Engineer: How does a nanobody cover a greasy helical patch while also satisfying the acidic and basic side chains around it? The target is a DUF3572 domain-containing protein from Aureimonas ureilytica.

Target sequence: MRDRKTRSGKDAETIGIEALSFLASDQDLMQRFLDVTGIEADEVRTLVSHQSFFVGVLDFISAHEPTLMTFCGFAALQPDEVSNARRKLDAGW

Starting nanobody: QVQLQESGGGLVQAGGSLRLSCAASGSDIVILLSGWYRQAPGKEREFVATIAVFGRTNYADSVKGRFTISRDNAKNTVYLQMNSLKPEDTAVYYCAVLVLLFGGVISGSNYWGQGTQVTVSS

Folding the sequences together gives this model.
């Protein structure tokens, strides 16, 4: 129970950032994300300034249930917190 | 890879102010999230404040209205302005950053500072 309390305290932006960190913790998973989206690695530097990029990260994670459940364990989240975060980030355009 | 240099702690009377700084050094990094956490003796480390790469801030309820987190992107430095300090704010304050490293492949890492003591006397 390191550094994580309850999952109900995280905002959508933090969840998006932790999702990207989760991808970056697994080189194969990060590469699959880049391949599926057509994003080049060096473009990520610029894209992290945009909330829409994080919607894409959450969509990628959510498209494969085992990946989503692993991320939820990583971030101490319930799956519905991830879908709620995705919705909030997308609505913030 | 990344090193954090914290500064600004010390002894201050209740009602006073301090400004903590945390400078991140390292090449070819992007800081996604910066934050301050604190730990008082005999207590668990608790969240104080965060600031995201796109500027969104979050605060613990116990510090809202008194503390302000900010960053200087050119210096890779995050600050915590602490006003109206109370004895209950006495703790070791830790800077933490979540970064992406660009060195052939993208990788992510968390880094923690060594902590800086803040003591608020009544």
């Amino acid at each position: 129970m390191r550094d994580r309390k309850t999952r109900s305290g995280k905002d959508a932006e933090t969840i998006g950032i932790e999702a990207l960190s989760f991808l970056a913790s697994d080189q194969d998973l990060m590469q699959r994300f880049l391949d599926v989206t057509g994003i080049e690695a060096d473009e990520v530097r610029t894209l992290v300034s945009h909330q829409s990029f994080f919607v894409g990260v959450l969509d990628f994670i959510s498209a494969h249930e085992p990946t989503l459940m692993t991320f939820c364990g990583f971030a101490a989240l319930q799956p519905d917190e991830v879908s709620n975060a995705r919705r909030k980030l997308d609505a913030g355009w | 890879q990344v090193q954090l240099q914290e500064s600004g702690g010390g002894l201050v009377q209740a009602g006073g102010s301090l400004r903590l700084s945390c400078a991140a050094s390292g090449s070819d990094i992007v800081i996604l999230l910066s934050g301050w956490y604190r730990q008082a003796p005999g207590k668990e480390r608790e969240f104080v404040a965060t600031i995201a790469v796109f500027g969104r801030t979050n605060y613990a309820d116990s510090v809202k209205g008194r503390f302000t987190i900010s960053r200087d992107n050119a210096k890779n430095t995050v600050y915590l302005q602490m006003n109206s300090l109370k004895p209950e704010d006495t703790a070791v304050y830790y800077c933490a950053v979540l970064v992406l490293l660009f060195g052939g492949v993208i990788s992510g890492s968390n880094y923690w500072g060594q902590g800086t003591q803040v003591t608020v006397s009544s």

Analyst: Every structure and outcome here is computed, and none is measured. Numbering runs sequentially along each chain, without an antibody scheme. Initially, binder L32, L100, F102 and I106 cover a patch including target I17, L20, M30 and V44, while binder D28 pairs with target R45 and CDR2 faces target D11 and E13. Each variant is compared with the parent sequence, the best design so far.

Engineer: What is the expected effect of L98K/G108A?

Analyst: It is expected to enhance binding, and becomes the parent sequence. In CDR3, L98 rests against target S21, whereas K98 only grazes I17, E18 and S21. A108 takes up packing against S21, replacing glycine's backbone hydrogen bond to target A24. Neither replacement can be credited alone.

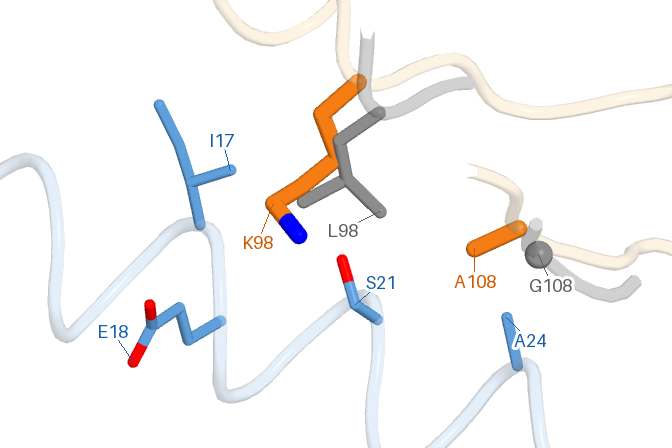
L98K/G108A beside target I17, E18, S21 and A24, with old side chains gray, new ones orange and target residues blue. These views use one predicted model apiece and draw its polar contacts as dashes; the discussion ignores those that don't recur across predictions.

Engineer: Is A52L/V53I/S107T beneficial, detrimental or neutral?

Analyst: Beneficial, by prediction, and it is carried forward. In CDR2, A52 hardly reaches target I17, but L52 lies against E13, T14 and I17. I53 keeps target V48 and adds I17, while CDR3's T107 only brushes the surface. Fuller packing plausibly outweighs binder R56 losing its salt bridge to target E13.

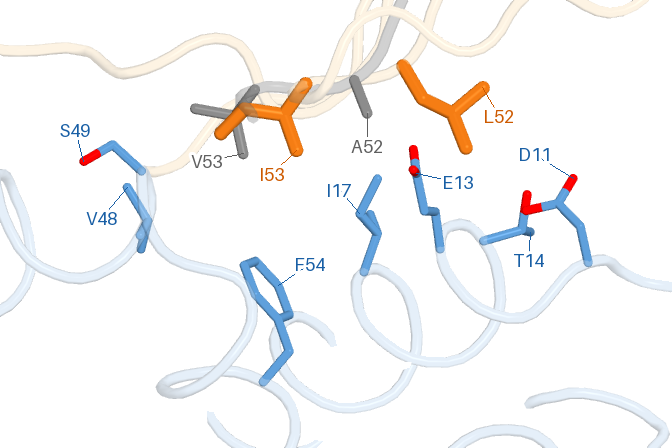
A52L/V53I beside target E13, T14, I17 and V48.

Engineer: Is L32Y/L100N an improvement or a regression?

Analyst: A large predicted regression. In the parent sequence, CDR1's L32 covers target I17 and L20, and CDR3's L100 also meets L20. The variant has no reliable placement, so I can only infer that a bulky phenol and a polar amide suit this patch poorly.

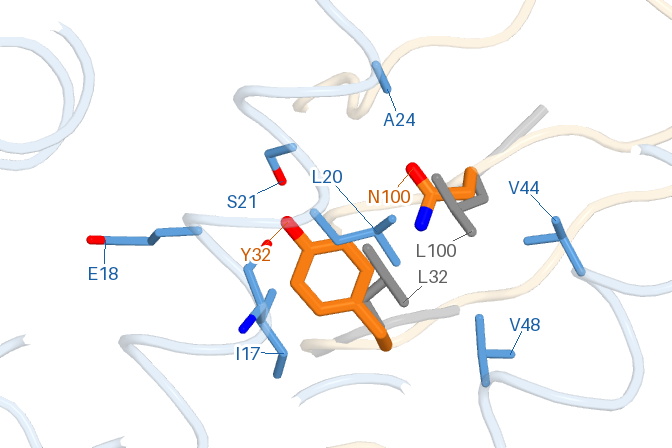
L32Y/L100N laid onto the parent's pose, near target I17 and L20.

Engineer: With L52F/F102Y/V105D, is binding increased, decreased or unchanged?

Analyst: Sharply decreased, in the prediction. F52 keeps leucine's partners, and D105 still meets target Q27. Y102 gains a hydrogen bond to target R45's backbone but loses phenylalanine's contact with V44. Added polarity in CDR3 may cost something, though these modest shifts hardly explain the size of the drop.

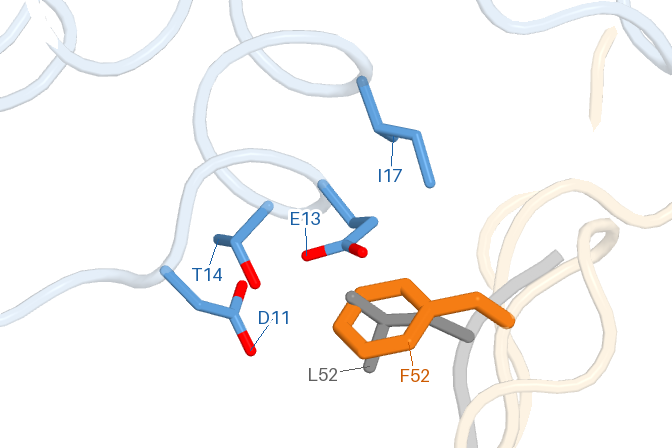
L52F beside target D11, E13, T14 and I17.

Engineer: Is binding impaired by V30I/L32D/L52P/A108L?

Analyst: Yes, predicted binding is severely impaired, and no dependable arrangement emerges. Binder L32 and L52 normally share target I17. Aspartate would bring charge onto that hydrocarbon surface and proline could distort CDR2, although the other replacements may contribute.

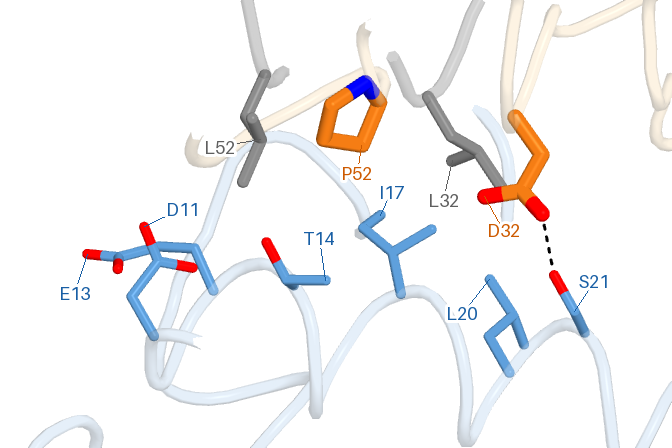
L32D/L52P near target E13, T14, I17 and L20.

Engineer: Is L52I/I53R/L100E worse at binding than the parent sequence?

Analyst: Yes, it is predicted to be far worse, with its position unresolved. Binder I53 ordinarily touches target I17 and V48, and binder L100 touches L20. Those nonpolar partners probably offer charged side chains little compensation for shedding water.

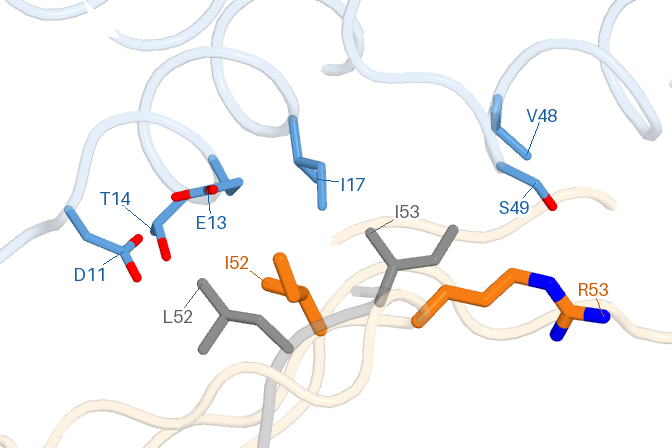
L52I/I53R near target E13, I17 and V48.

Engineer: What should D28P/V30A/L52I/F102L do to binding?

Analyst: It is expected to diminish it. P28 forfeits CDR1's salt bridge to target R45, and A30 merely skims V48 where valine covers both R45 and V48. I52 loses target T14, and L102 loses V44. A new backbone hydrogen bond from binder I29 to R45 apparently cannot compensate.

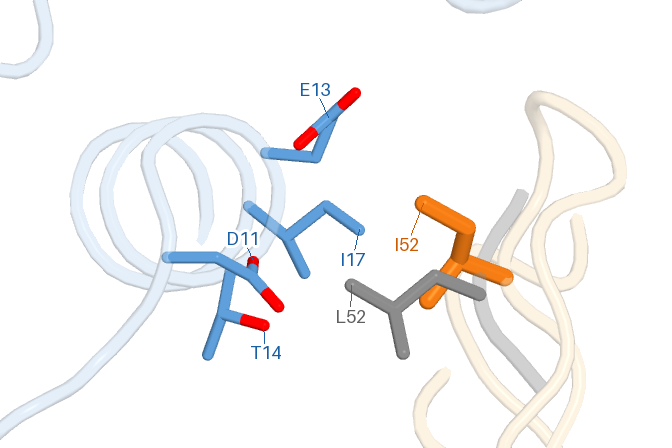
L52I beside target E13, T14 and I17.

Engineer: Which label fits K98L/L100V/A108F: beneficial, detrimental or neutral?

Analyst: Strongly detrimental, as modelled. F108 spreads beyond target S21 onto L20 and A24, but the shorter V100 loses L20, as does binder L32. Binder I53 also leaves target I17 and V48. The new ring may crowd out existing packing.

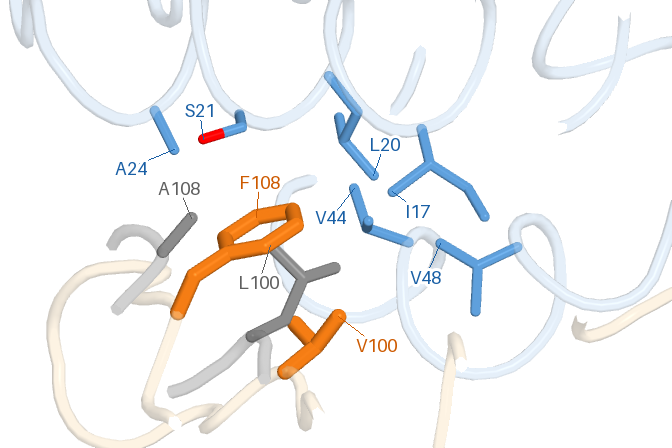
L100V/A108F beside target L20, S21 and A24.

Engineer: Does V30L/L52M/F102Y improve on the parent sequence or regress?

Analyst: It regresses badly in the prediction. The original residues meet target R45 and V48 from CDR1, E13, T14 and I17 from CDR2, and V44 and R45 from CDR3. The replacements look mild, but without a trustworthy pose the cause stays open.

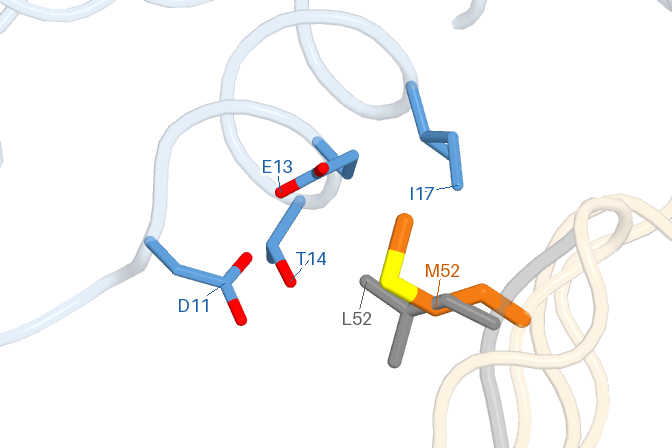
L52M near target E13, T14 and I17.

Engineer: How would you classify binding with F54S/R56S/N58K/V99A?

Analyst: Increased, by prediction, making this the parent sequence. Binder F54 gives up packing on target E13, S49, H50, Q51 and the target's own F54, and positions 56 and 58 release target D11. Instead, S54 and S56 each hydrogen-bond to E13, while K58 and A99 have no steady partner. Small hydroxyls may suit that carboxylate, though their effect is not isolated.

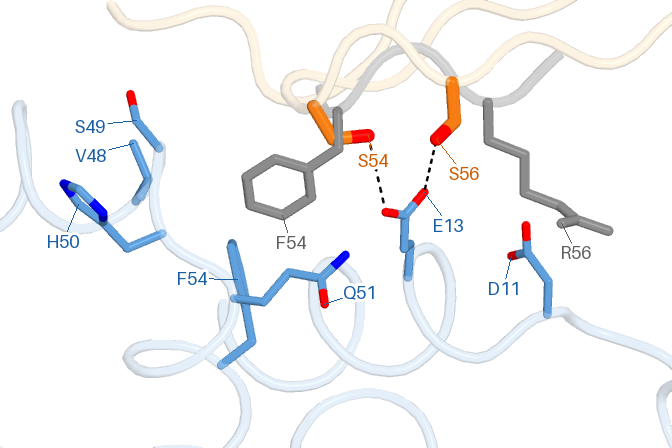
F54S/R56S beside target D11, E13, Q51 and F54.

Engineer: Does L33M/I53L/L100R/F102Y impair binding?

Analyst: Yes, heavily, according to the prediction, which finds no convincing pose. Binder L33 has no steady contact to lose, but I53, L100 and F102 cover target V48, L20 and V44 respectively. Arginine facing nonpolar L20 is a reasonable suspect.

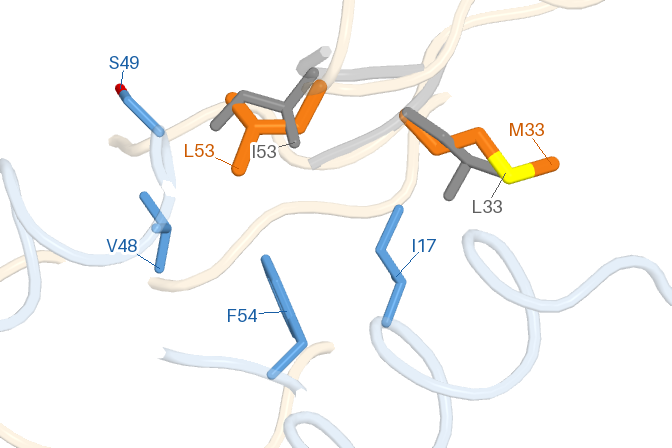
L33M/I53L laid onto the parent's pose, near target I17 and V48.

Engineer: Is L101E/V105Y a worse binder?

Analyst: No, it is predicted to be about equivalent, so the parent sequence stays. CDR3 position 101 has no steady partner before or after, and Y105 leans on target Q27 as valine does. Both sites seem to have some latitude.

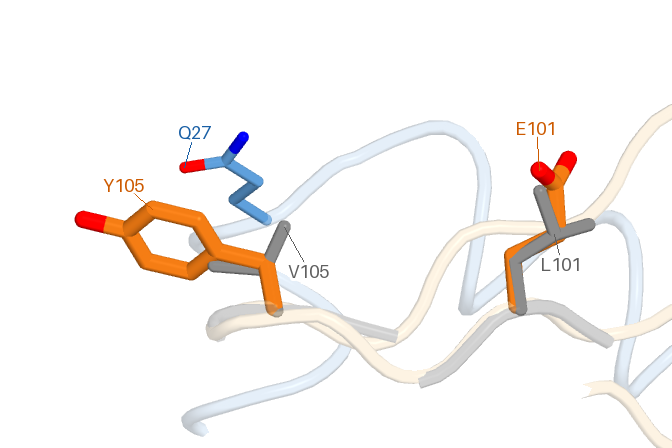
L101E/V105Y with target Q27.

Engineer: What effect do you expect from D28L/V30I/L52V/S54I?

Analyst: It is expected to diminish binding. L28 cannot form the salt bridge to target R45, I30 shifts from R45 to V48, and V52 loses I17. I54 gains packing around target Q51, but the serine hydrogen bonds to E13 disappear. The extra packing seemingly fails to repay those losses.

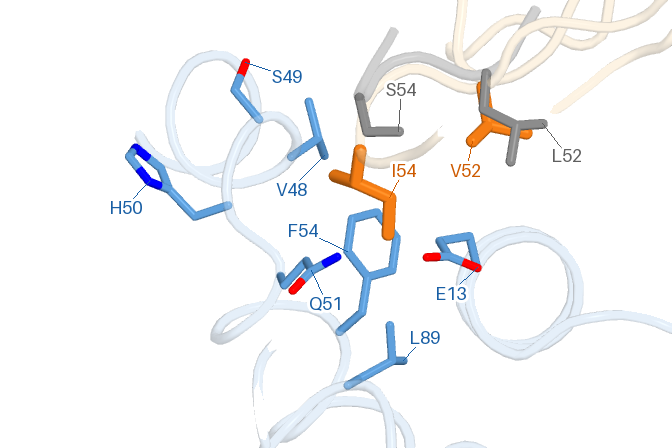
L52V/S54I beside target E13, S49, H50, Q51 and F54.

Engineer: Would you call L33T/I53Y/F102L/I106F beneficial, detrimental or neutral?

Analyst: Highly detrimental, as computed, with no credible placement. In CDR3, I106 normally nestles among target M30, A41 and V44, while CDR2's I53 meets V48. Aromatic rings may be too large there, although the other replacements blur the blame.

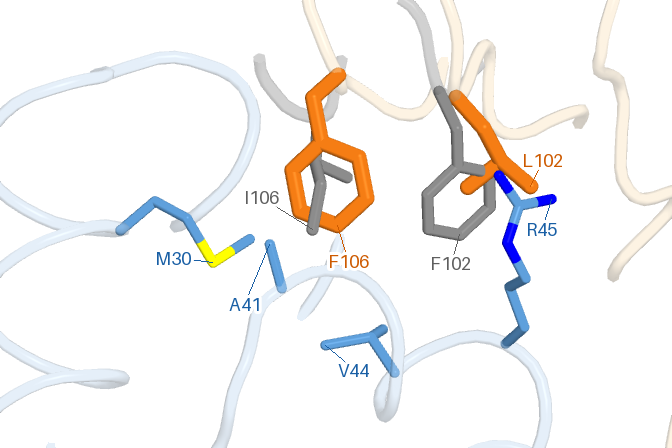
F102L/I106F laid onto the parent's pose, near target M30, A41, V44 and R45.

Engineer: Is L52W/I53V/S54Y/S56D a step forward or back?

Analyst: A predicted step back. W52 adds a hydrogen bond to target T14 and V53 keeps V48, but Y54 exchanges its hydrogen bond to E13 for packing. D56 puts negative charge beside that same glutamate, so repulsion probably replaces serine's attraction.

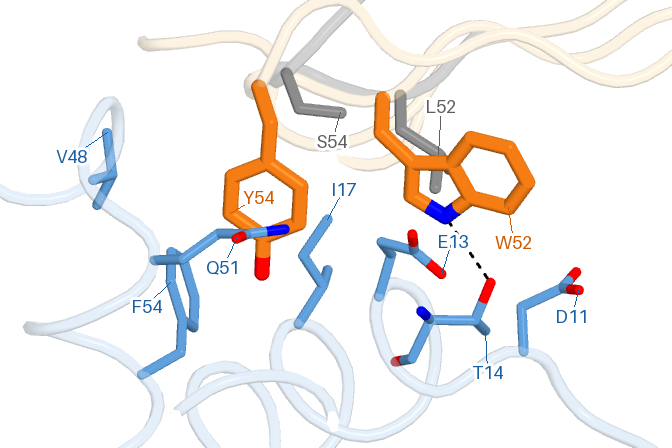
L52W/S54Y beside target E13, T14, I17 and Q51.

Engineer: Does L32V/L52H/V105H/I106Y leave binding increased, decreased or unchanged?

Analyst: Greatly decreased, as modelled, and the pose is uncertain. The parent's aliphatic side chains cover target I17, L20, Q27, M30 and their neighbors. Shortening binder L32 while introducing polar rings elsewhere may spoil that fit.

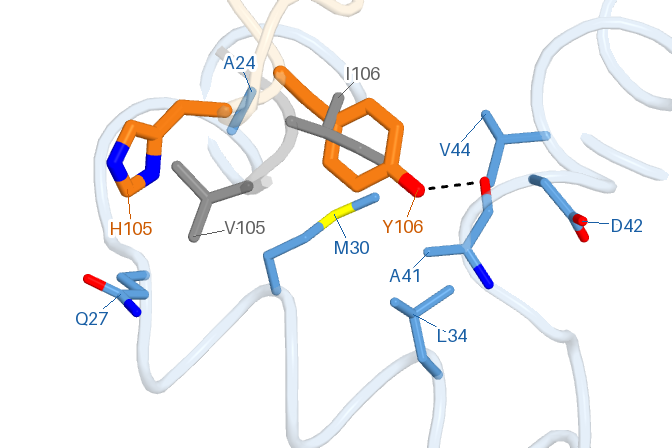
V105H/I106Y near target Q27, M30, A41 and V44.

Engineer: Is binding harmed by L52V/S54G/S56Y?

Analyst: Yes, predicted binding is impaired. V52 keeps target I17 but loses E13, G54 has no lasting contact, and Y56 lies against D11 and E13. Losing the serine hydrogen bonds to E13 is a likely contributor.

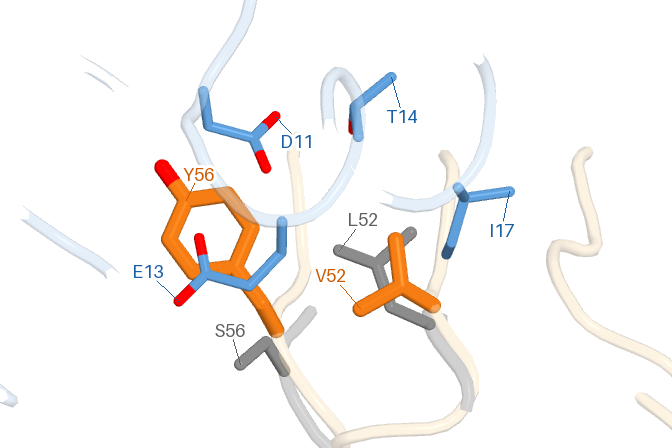
L52V/S56Y beside target D11, E13 and I17.

Engineer: Does L32V/I53L/S54L/V105T bind worse than the parent sequence?

Analyst: Yes, much worse, by prediction. V32 retains target I17 but no longer reaches L20 or V48, and L54 swaps a hydrogen bond to E13 for packing. L53 and T105 keep their partners, which casts suspicion on positions 32 and 54.

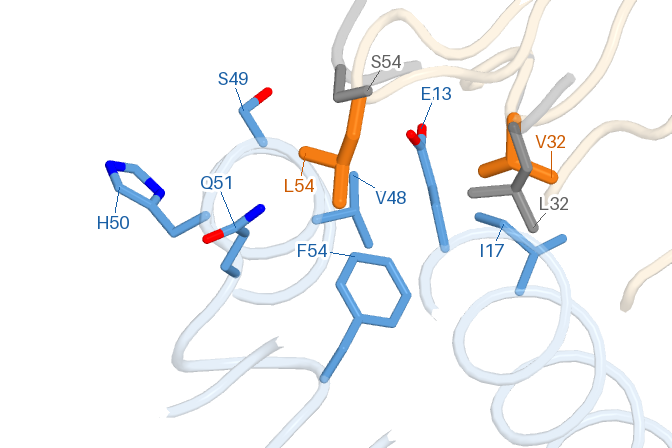
L32V/S54L beside target E13, I17, V48 and F54.

Engineer: What is the expected effect of S54R/L100I/F102L?

Analyst: It is expected to weaken binding. R54 hydrogen-bonds with target E13, S49 and Q51, and L102 keeps V44 and R45. However, I100 only grazes target L20, and binder D28 loses its salt bridge to R45. Those losses may outweigh the new bonds.

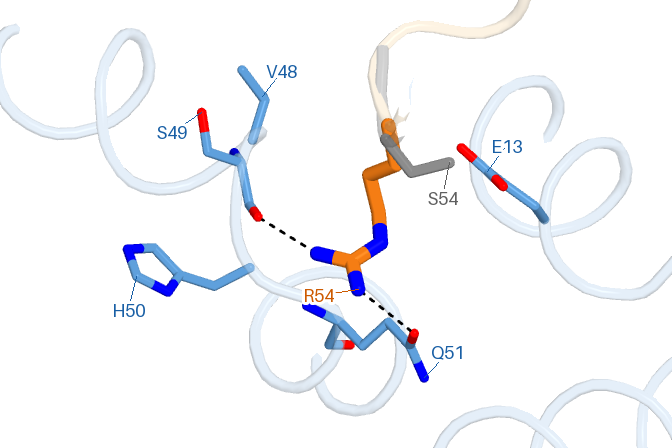
S54R beside target E13, S49 and Q51.

Engineer: Which design comes out best overall?

Analyst: The one combining L98K/G108A, A52L/V53I/S107T and F54S/R56S/N58K/V99A. It is predicted to bind far better than the starting nanobody, with a confidently modelled interface.

Its sequence: QVQLQESGGGLVQAGGSLRLSCAASGSDIVILLSGWYRQAPGKEREFVATILISGSTKYADSVKGRFTISRDNAKNTVYLQMNSLKPEDTAVYYCAVKALLFGGVITASNYWGQGTQVTVSS

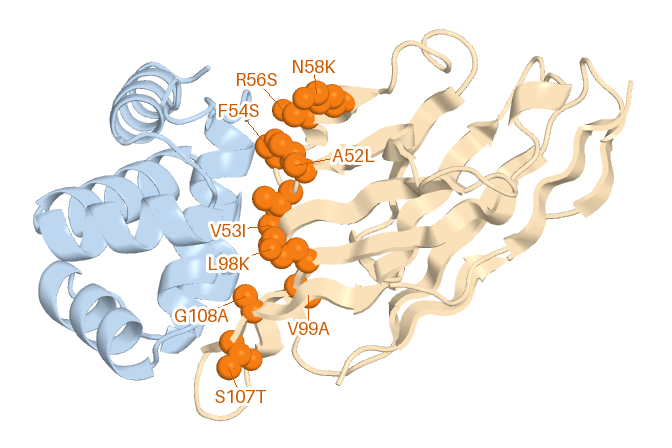
The whole final complex, with the target pale blue, the binder pale orange and side chains that differ from the start as orange spheres.

Engineer: What does this target want from a binder?

Analyst: The predictions favor a closely fitted hydrophobic center with matching polar edges. Binder leucines at 32, 52 and 100 and isoleucine at 53 cover target I17, L20 and V48. Binder F102 and I106 extend that cover over target M30, A41, V44 and R45, while binder K98 meets I17 and a small A108 sits against S21. At the edges, they favor aspartate at 28 for target R45, and serines at 54 and 56 for target E13. Binder positions 101 and 105 allow some variation.

Because the replacements come in groups, each preference is an inference. The predictions argue against charged, polar or shorter side chains at 32 and 100, aromatic rings at 52, 53, 106 and 108, and negative charge at 56. They also favor keeping phenylalanine at 102, since every variant with tyrosine or leucine there fares worse.